# Mutational analysis of a minibinder against a Methylobacterium protein

The target was a C-type lysozyme inhibitor domain-containing protein from Methylobacterium.

Target sequence: MVTRLRIVVLAAGLIPATALAQPQRNTVVFACPGGARLSVEFAVGDFTQPAVVHPPSGPAVSLKPQPAADGFRYGDGTRELRGRGNDVTWSDGAAPPLACTSGRR

Starting minibinder: NEEEEEEFTEEEIEEFVRMFYRLRERLPPEEAKEIARMFIEAFMRNASKEEMREFLFMFQRQLRIYELLGLPPSEFFRRFKRFLRKFLA

In silico complex, binder last:
Amino acid sequence: MVTRLRIVVLAAGLIPATALAQPQRNTVVFACPGGARLSVEFAVGDFTQPAVVHPPSGPAVSLKPQPAADGFRYGDGTRELRGRGNDVTWSDGAAPPLACTSGRR
Amino acid sequence: NEEEEEEFTEEEIEEFVRMFYRLRERLPPEEAKEIARMFIEAFMRNASKEEMREFLFMFQRQLRIYELLGLPPSEFFRRFKRFLRKFLA
């Protein structure tokens, strides 16, 4: 048996936990009618996290995931982002839903 | 007559099977077997129909988002396994 031990002195009894976990998010930009744009930040690291929707006008909104039989749906009871494939529908409860597409990317 | 909320519908089962086959096609066989094993384990633990239904919705939602983003299936699989373990805990 080898008599030499790997003597590794653990240099740190106290390791500071100062590293901040960054949420993993990816943004998709959707082209809407009239040259308008809608962008959505999707969480890809935690399957339960909200999406952040940047509508063509007005403030960004964070929406919780909602059940959908196919595709995805995010909403807060008044506003809704619903999507399948590269197409999404955005509703803010005031006007007819806005149909947007991300193109072929 | 069955309650749709308490039992998986035929459509839900078919969608799950389709998603599972698509995932198997793009992953090494051992990864696909691991996911299948984890699903069986959830069922054997008597997870409620509501819990399994929420899991199915979450799985297909995130798979569609990964497809929309063009992210590799291996990355989805890795994160899905981590989530599934937390869900089963």

All structures and outcomes were computed, and no affinity was measured.

## 1. Positions 58, 68 and 83

The first mutant changed binder Met58 to Gly and Leu68 to Met in helix 3, and Phe83 to Tyr in helix 4. The predicted effect was negative, and the starting design remained the parent sequence. Gly58 scarcely reached target Phe47, Met68 exchanged target Val28 and Asn86 for Phe30, and Tyr83 lost target Thr48. The binder also shifted, so no single cause could be assigned.

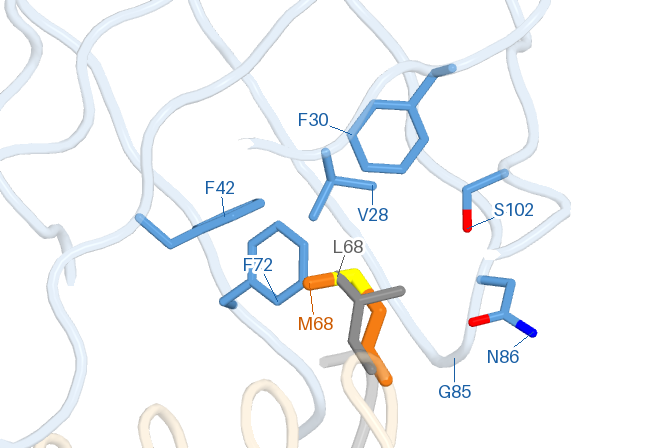
Leu68 to Met near target Val28, Phe30 and Phe42, with the old side chain gray, the new one orange and target residues blue. Dashes in these pictures mark polar contacts in a single prediction; the text follows the consensus of the predictions, so the two can differ.

## 2. Positions 64, 76 and 79

Arg64 to Asn in helix 3, with Phe76 to Leu and Lys replacing Arg79 in helix 4, had a positive predicted effect and gave a new parent sequence. Position 64 traded a salt bridge with target Asp70 for a hydrogen bond to the target's Gly71 backbone. Leu76 and Lys79 still packed against target Phe47. As the binder shifted, its Gln62 gained hydrogen bonds to the backbone of target Ala43 and Gly45, which may have offset the lost charge pair.

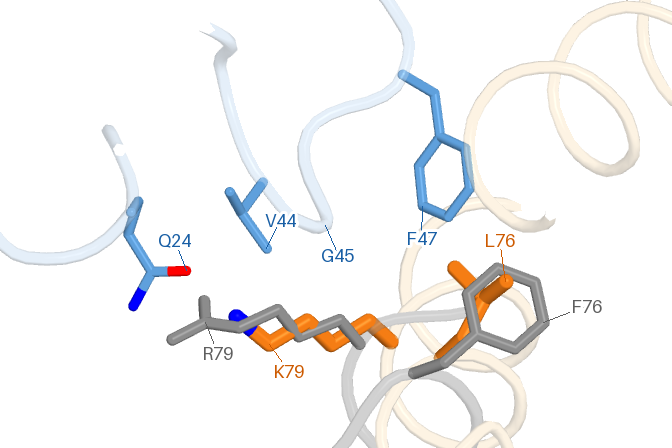
Arg79 to Lys and Phe76 to Leu beside target Val44, Gly45 and Phe47.

## 3. Positions 57, 58, 68 and 76

This mutant combined Phe57 to Met, Met58 to Leu, Leu68 to Thr and Leu76 to Ile. The predicted effect was strongly negative, and no reliable complex emerged. Leu68 had rested on target Val28, Phe42 and Phe72, a hydrophobic patch that the shorter, polar threonine may have covered poorly.

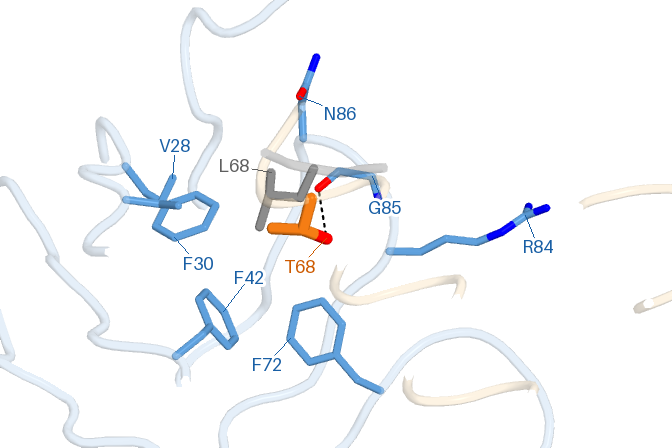
Leu68 to Thr among target Val28, Phe42 and Phe72.

## 4. Positions 59, 66 and 80

Phe59 to Met, Tyr66 to Phe and Phe80 to Asp together had a negative predicted effect. Position 59 had been marginal, while Phe66 kept target Val44 but lost Gly45. Asp80, in helix 4, placed a charge against the ring of target Phe47, probably a poor substitute for aromatic packing.

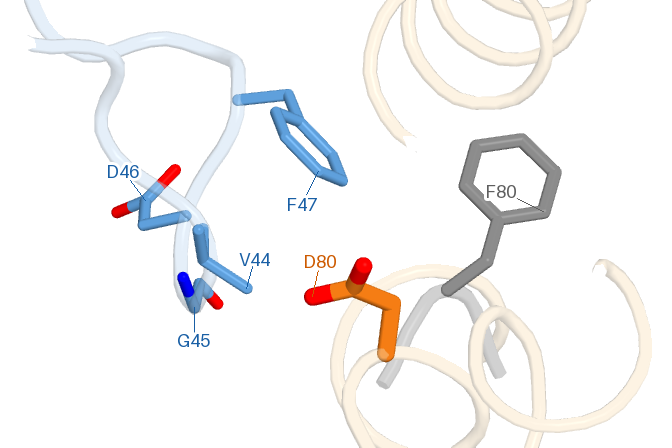
Phe80 to Asp near target Asp46 and Phe47, with the old binder laid onto the new pose.

## 5. Positions 8, 41, 49 and 75

For Phe8 to Met, Glu41 to Leu, Lys49 to Arg and Glu75 to Asp, the predicted effect was negative. None of these positions touched the target consistently. Elsewhere, binder Tyr66 lost target Gly45 and binder Lys79 lost target Phe47, but the contacts did not reveal why.

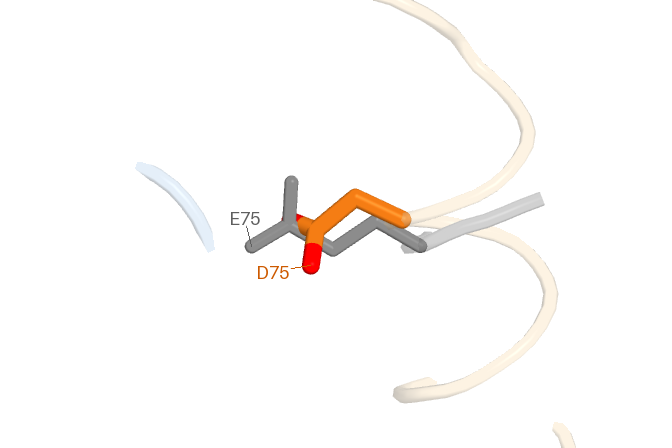
Glu75 to Asp, with no target residue close enough to draw.

## 6. Positions 6, 25, 68 and 83

Glu6 to Arg, Glu25 to Arg, Leu68 to Met and Phe83 to Tyr produced a positive predicted effect, and this mutant became the parent sequence. Neither arginine made a steady target contact, and Tyr83 kept target Phe47 while losing Thr48. The flexible Met68 reached target Phe30 instead of Phe72, retaining Val28, Phe42 and Asn86. Binder Asn64 took up target Phe72 and moved its hydrogen bond to the target's Gly85 backbone. The mutations at 68 and 83 had also appeared in the first mutant, so their value apparently depended on context.

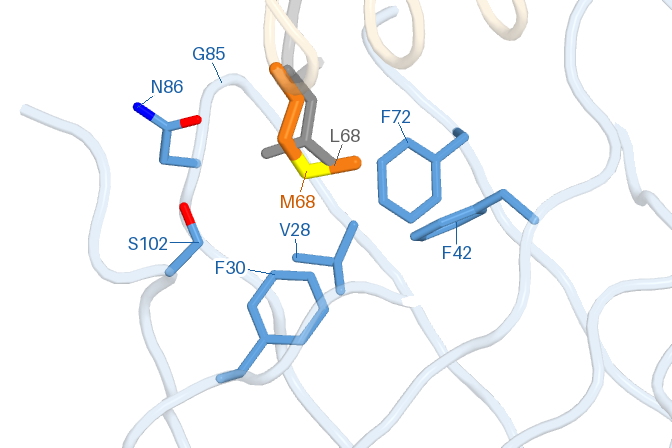
Leu68 to Met among target Val28, Phe30, Phe42 and Asn86.

## 7. Positions 58, 69 and 83

The next mutant carried Met58 to Pro, Leu69 to Asn and Tyr83 to Phe, with a sharply negative predicted effect. Asn69, at the end of helix 3, hydrogen-bonded to target Asn26 but gave up leucine's packing on Val28. Pro58 and Phe83 both still touched target Phe47, although proline, lacking a backbone NH, may have strained helix 3.

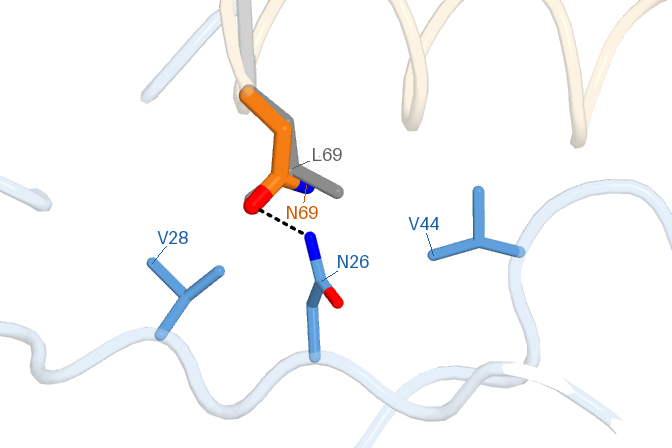
Leu69 to Asn beside target Asn26 and Val28.

## 8. Positions 60, 61 and 69

A large negative effect was predicted for Gln60 to Asn, Arg61 to His and Leu69 to Gln, all in helix 3. The mutant could not be placed with confidence. Arg61 had lain across target Pro65, Phe72 and Tyr74 while hydrogen-bonding to the Phe47 backbone, a span probably beyond histidine's reach.

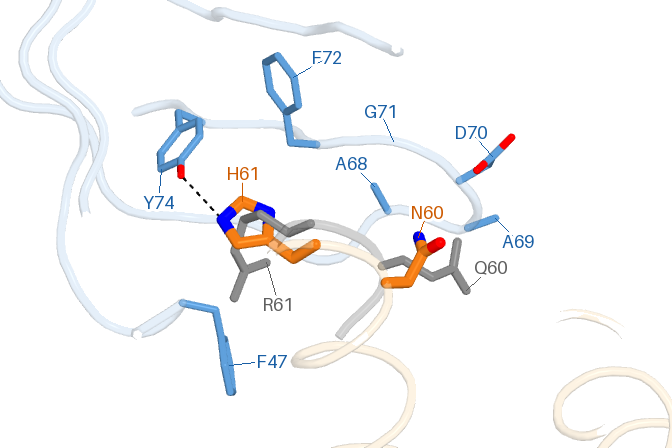
Arg61 to His and Gln60 to Asn near target Phe47, Phe72 and Tyr74.

## 9. Positions 68, 79 and 80

With Met68 to Gln, Lys79 to Pro and Phe80 to Met, the predicted effect was strongly negative and the binding mode uncertain. Glutamine put a polar amide where methionine had met hydrophobic target residues. Proline may also have distorted helix 4 where it had covered target Gly45 and Phe47.

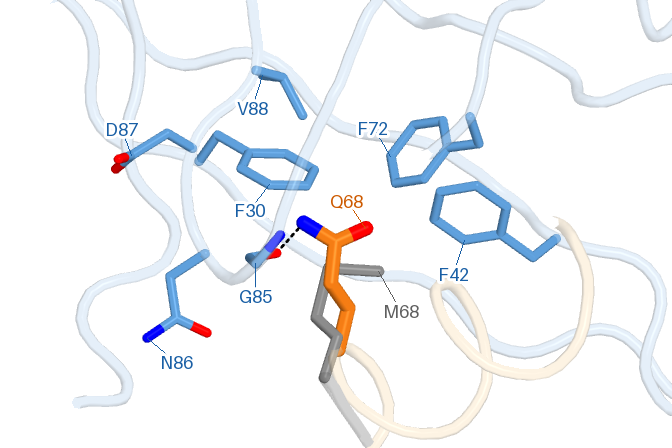
Met68 to Gln near target Phe30, Phe42 and Asn86.

## 10. Positions 60, 64, 69 and 71

Gln60 to Glu, Asn64 to Ser, Leu69 to His and Leu71 to Met had a markedly negative predicted effect. Glu60 hydrogen-bonded to the target's Gly71 backbone but brought a like charge near Asp70, and the shorter Ser64 lost target Phe72 and Gly85. These costs plausibly dominated, although His69 preserved leucine's partners and Met71, in a loop, packed against target Val44.

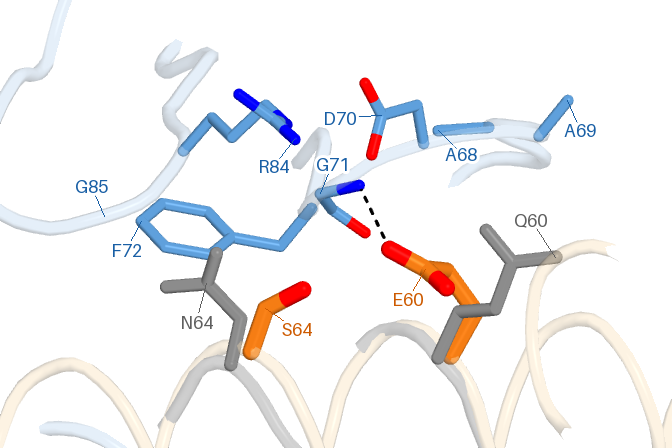
Gln60 to Glu and Asn64 to Ser near target Asp70, Gly71 and Gly85.

## 11. Positions 60, 64 and 68

The predicted effect of Gln60 to Asn, Asn64 to Gln and Met68 to Phe was strongly negative, with no dependable placement. Lengthening position 64 may have misaligned its hydrogen bond to target Gly85, and a rigid ring at 68 may have fitted poorly against target Phe30 and Phe42.

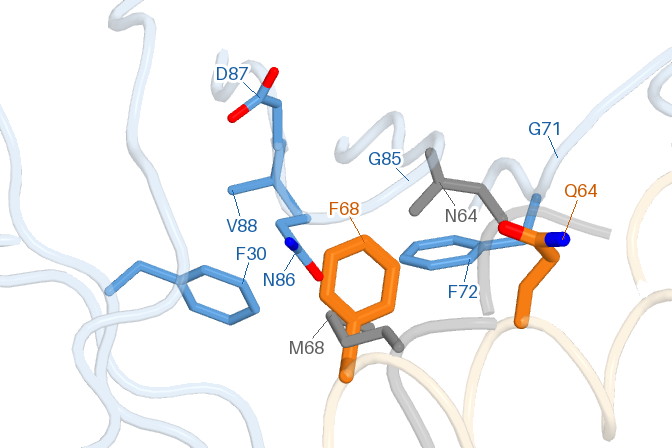
Met68 to Phe and Asn64 to Gln near target Phe30, Phe72 and Gly85.

## 12. Positions 22, 69 and 80

Changing Arg22 to Lys, Leu69 to Met and Phe80 to Val gave a negative predicted effect. Met69 added packing on target Phe42 and Val44. However, Lys22 in helix 1 lost arginine's hydrogen bond to the target's Ala69 backbone, and Val80 offered target Phe47 a smaller side chain. Either change could have outweighed the added packing.

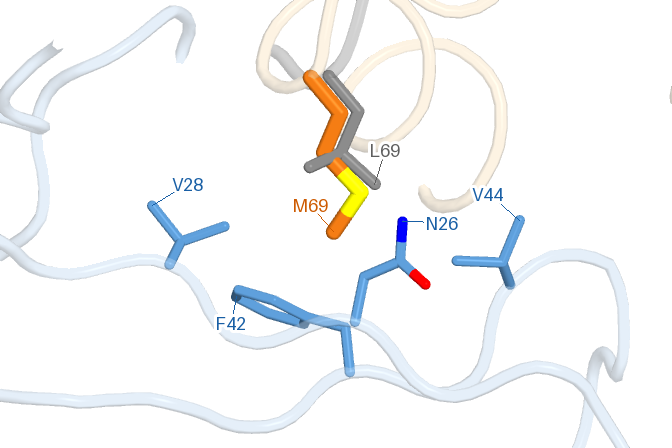
Leu69 to Met among target Asn26, Val28, Phe42 and Val44.

## 13. Positions 57, 66, 68 and 69

Helix 3 received Phe57 to Trp, Tyr66 to Phe, Met68 to Phe and Leu69 to Gly. The predicted effect was heavily negative, and the complex was poorly defined. Glycine removed the side chain that had covered target Asn26 and Val28, while the larger rings at 57 and 68 may have crowded their sites.

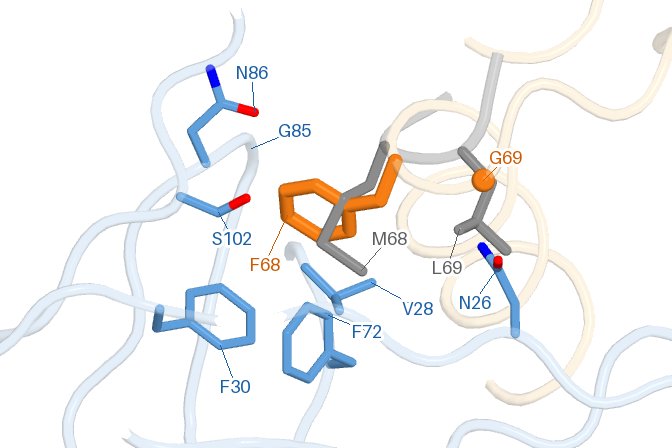
Met68 to Phe and Leu69 to Gly near target Asn26, Val28 and Phe30.

## 14. Positions 57, 62 and 80

Phe57 to Val, Gln62 to Met and Phe80 to Gln were predicted to have a large negative effect. Methionine could not replace the glutamine amide's hydrogen bonds to the backbone of target Ala43, Gly45 and Asp46, a likely cost. Val57 lost target Ala68, and Gln80 traded packing on target Phe47 for a hydrogen bond to the Val44 backbone.

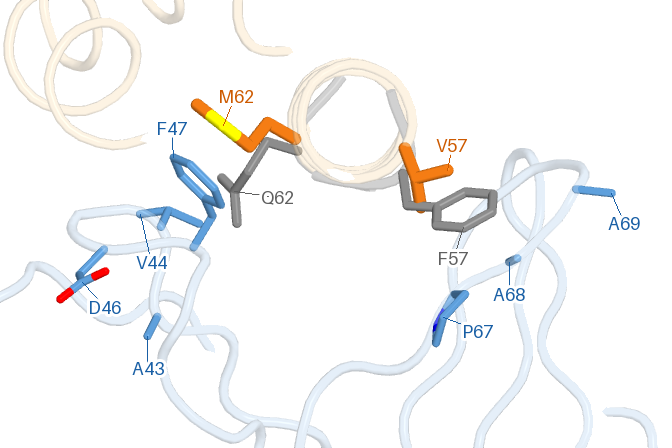
Gln62 to Met and Phe57 to Val near target Ala43, Asp46, Phe47 and Pro67.

## 15. Positions 58, 64, 69 and 79

For Met58 to Leu, Asn64 to Arg, Leu69 to Tyr and Lys79 to Met, the predicted effect was strongly negative, with no trustworthy arrangement. Arginine had been accommodated at 64 in the starting design, so any difficulty there probably depended on its neighbours. Tyrosine may have been too bulky beside target Val28.

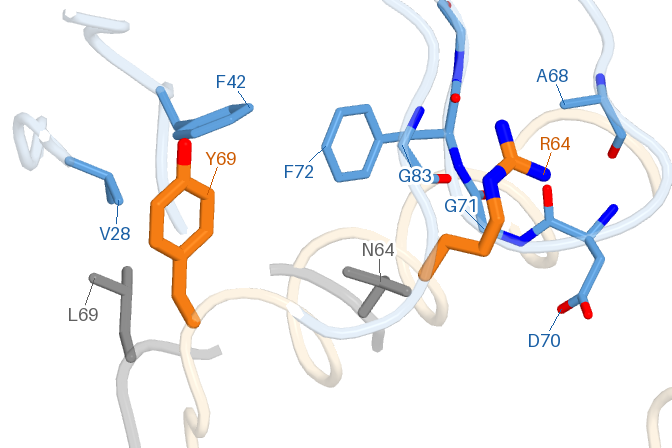
Leu69 to Tyr and Asn64 to Arg near target Val28 and Asp70, with the mutant laid onto the earlier design's pose.

## 16. Positions 26, 61 and 80

Arg26 to Gln, Arg61 to Glu and Phe80 to Gln had a strongly negative predicted effect. The binder shifted, and Glu61 left target Phe47, Pro65 and Tyr74 for Pro67 and Ala68, suggesting that arginine had helped anchor it. Gln26 lost a marginal contact with target Asp70, while Gln80 gained a hydrogen bond to the target's Gly45 backbone.

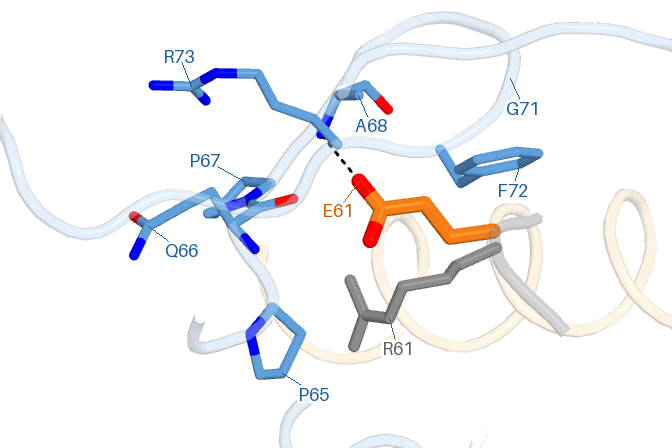
Arg61 to Glu near target Pro65, Pro67, Ala68 and Phe72.

## 17. Positions 38, 39 and 58

Met38 to Leu and Phe39 to Leu in helix 2, with Met58 to Gly, had a positive predicted effect, and all were retained. Neither leucine made steady target contact, and Gly58 only grazed target Phe47. Binder Gln60 gained a hydrogen bond to the target's Gly71 backbone, and Gln62 added packing on target Val44 and Asp46. Glycine had also featured in the first mutant, so the gain could not be credited to it alone.

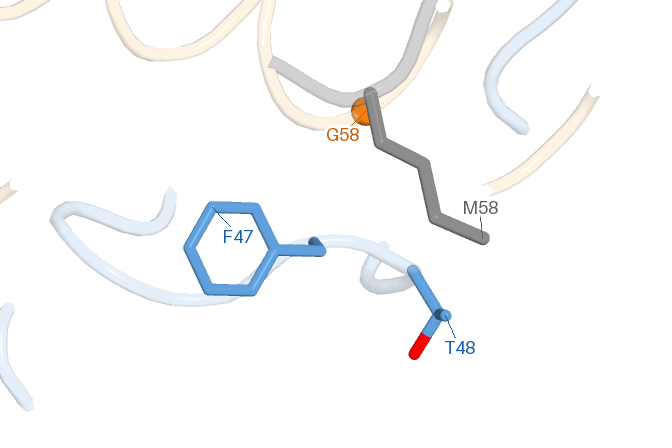
Met58 to Gly beside target Phe47 and Thr48.

## What the predictions favored

Mutant 17, which inherited the mutations of mutants 2 and 6, was the best design. It was predicted to be far better than the start, with a confidently modelled interface.

Final minibinder: NEEEEREFTEEEIEEFVRMFYRLRRRLPPEEAKEIARLLIEAFMRNASKEEMREFLFGFQRQLNIYEMLGLPPSELFRKFKRYLRKFLA

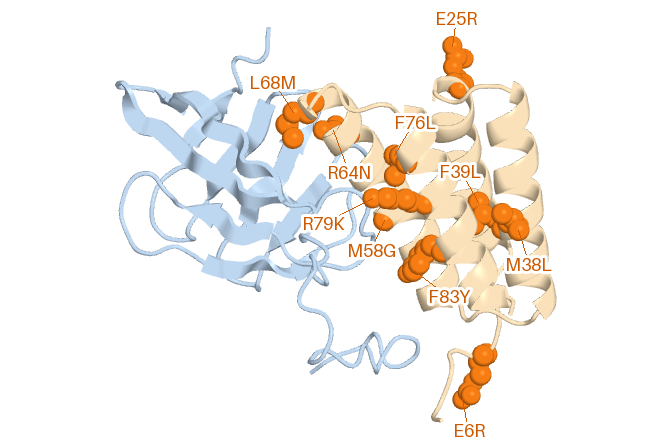
The final complex, with the target pale blue, the binder pale orange and side chains that differ from the start as orange spheres.

Because mutations came in groups, the preferences at single positions remained inferences. Helix 3 carried most of the interface. The predictions favored side chains able to hydrogen-bond to the target backbone: Gln60 to Ala68 and Gly71, Arg61 to Phe47, Gln62 to Ala43, Gly45 and Asp46, and Asn64 to Gly85. Arg22 in helix 1 did the same at target Ala69.

Packing favored Met or Leu at 68 against target Val28 and Phe42, Leu69 beside target Asn26, and Phe57 on target Pro67. Binder Ile65 and Tyr66 covered target Phe42 and Val44, respectively. In helix 4, Leu76, Lys79, Phe80 and Tyr83 gathered around target Phe47, whereas position 58 could do without a side chain.

The predictions argued against proline within these helices, an acid at 60 near target Asp70, polar or aromatic residues at 68, and replacing Arg61, Gln62, Leu69 or Phe80.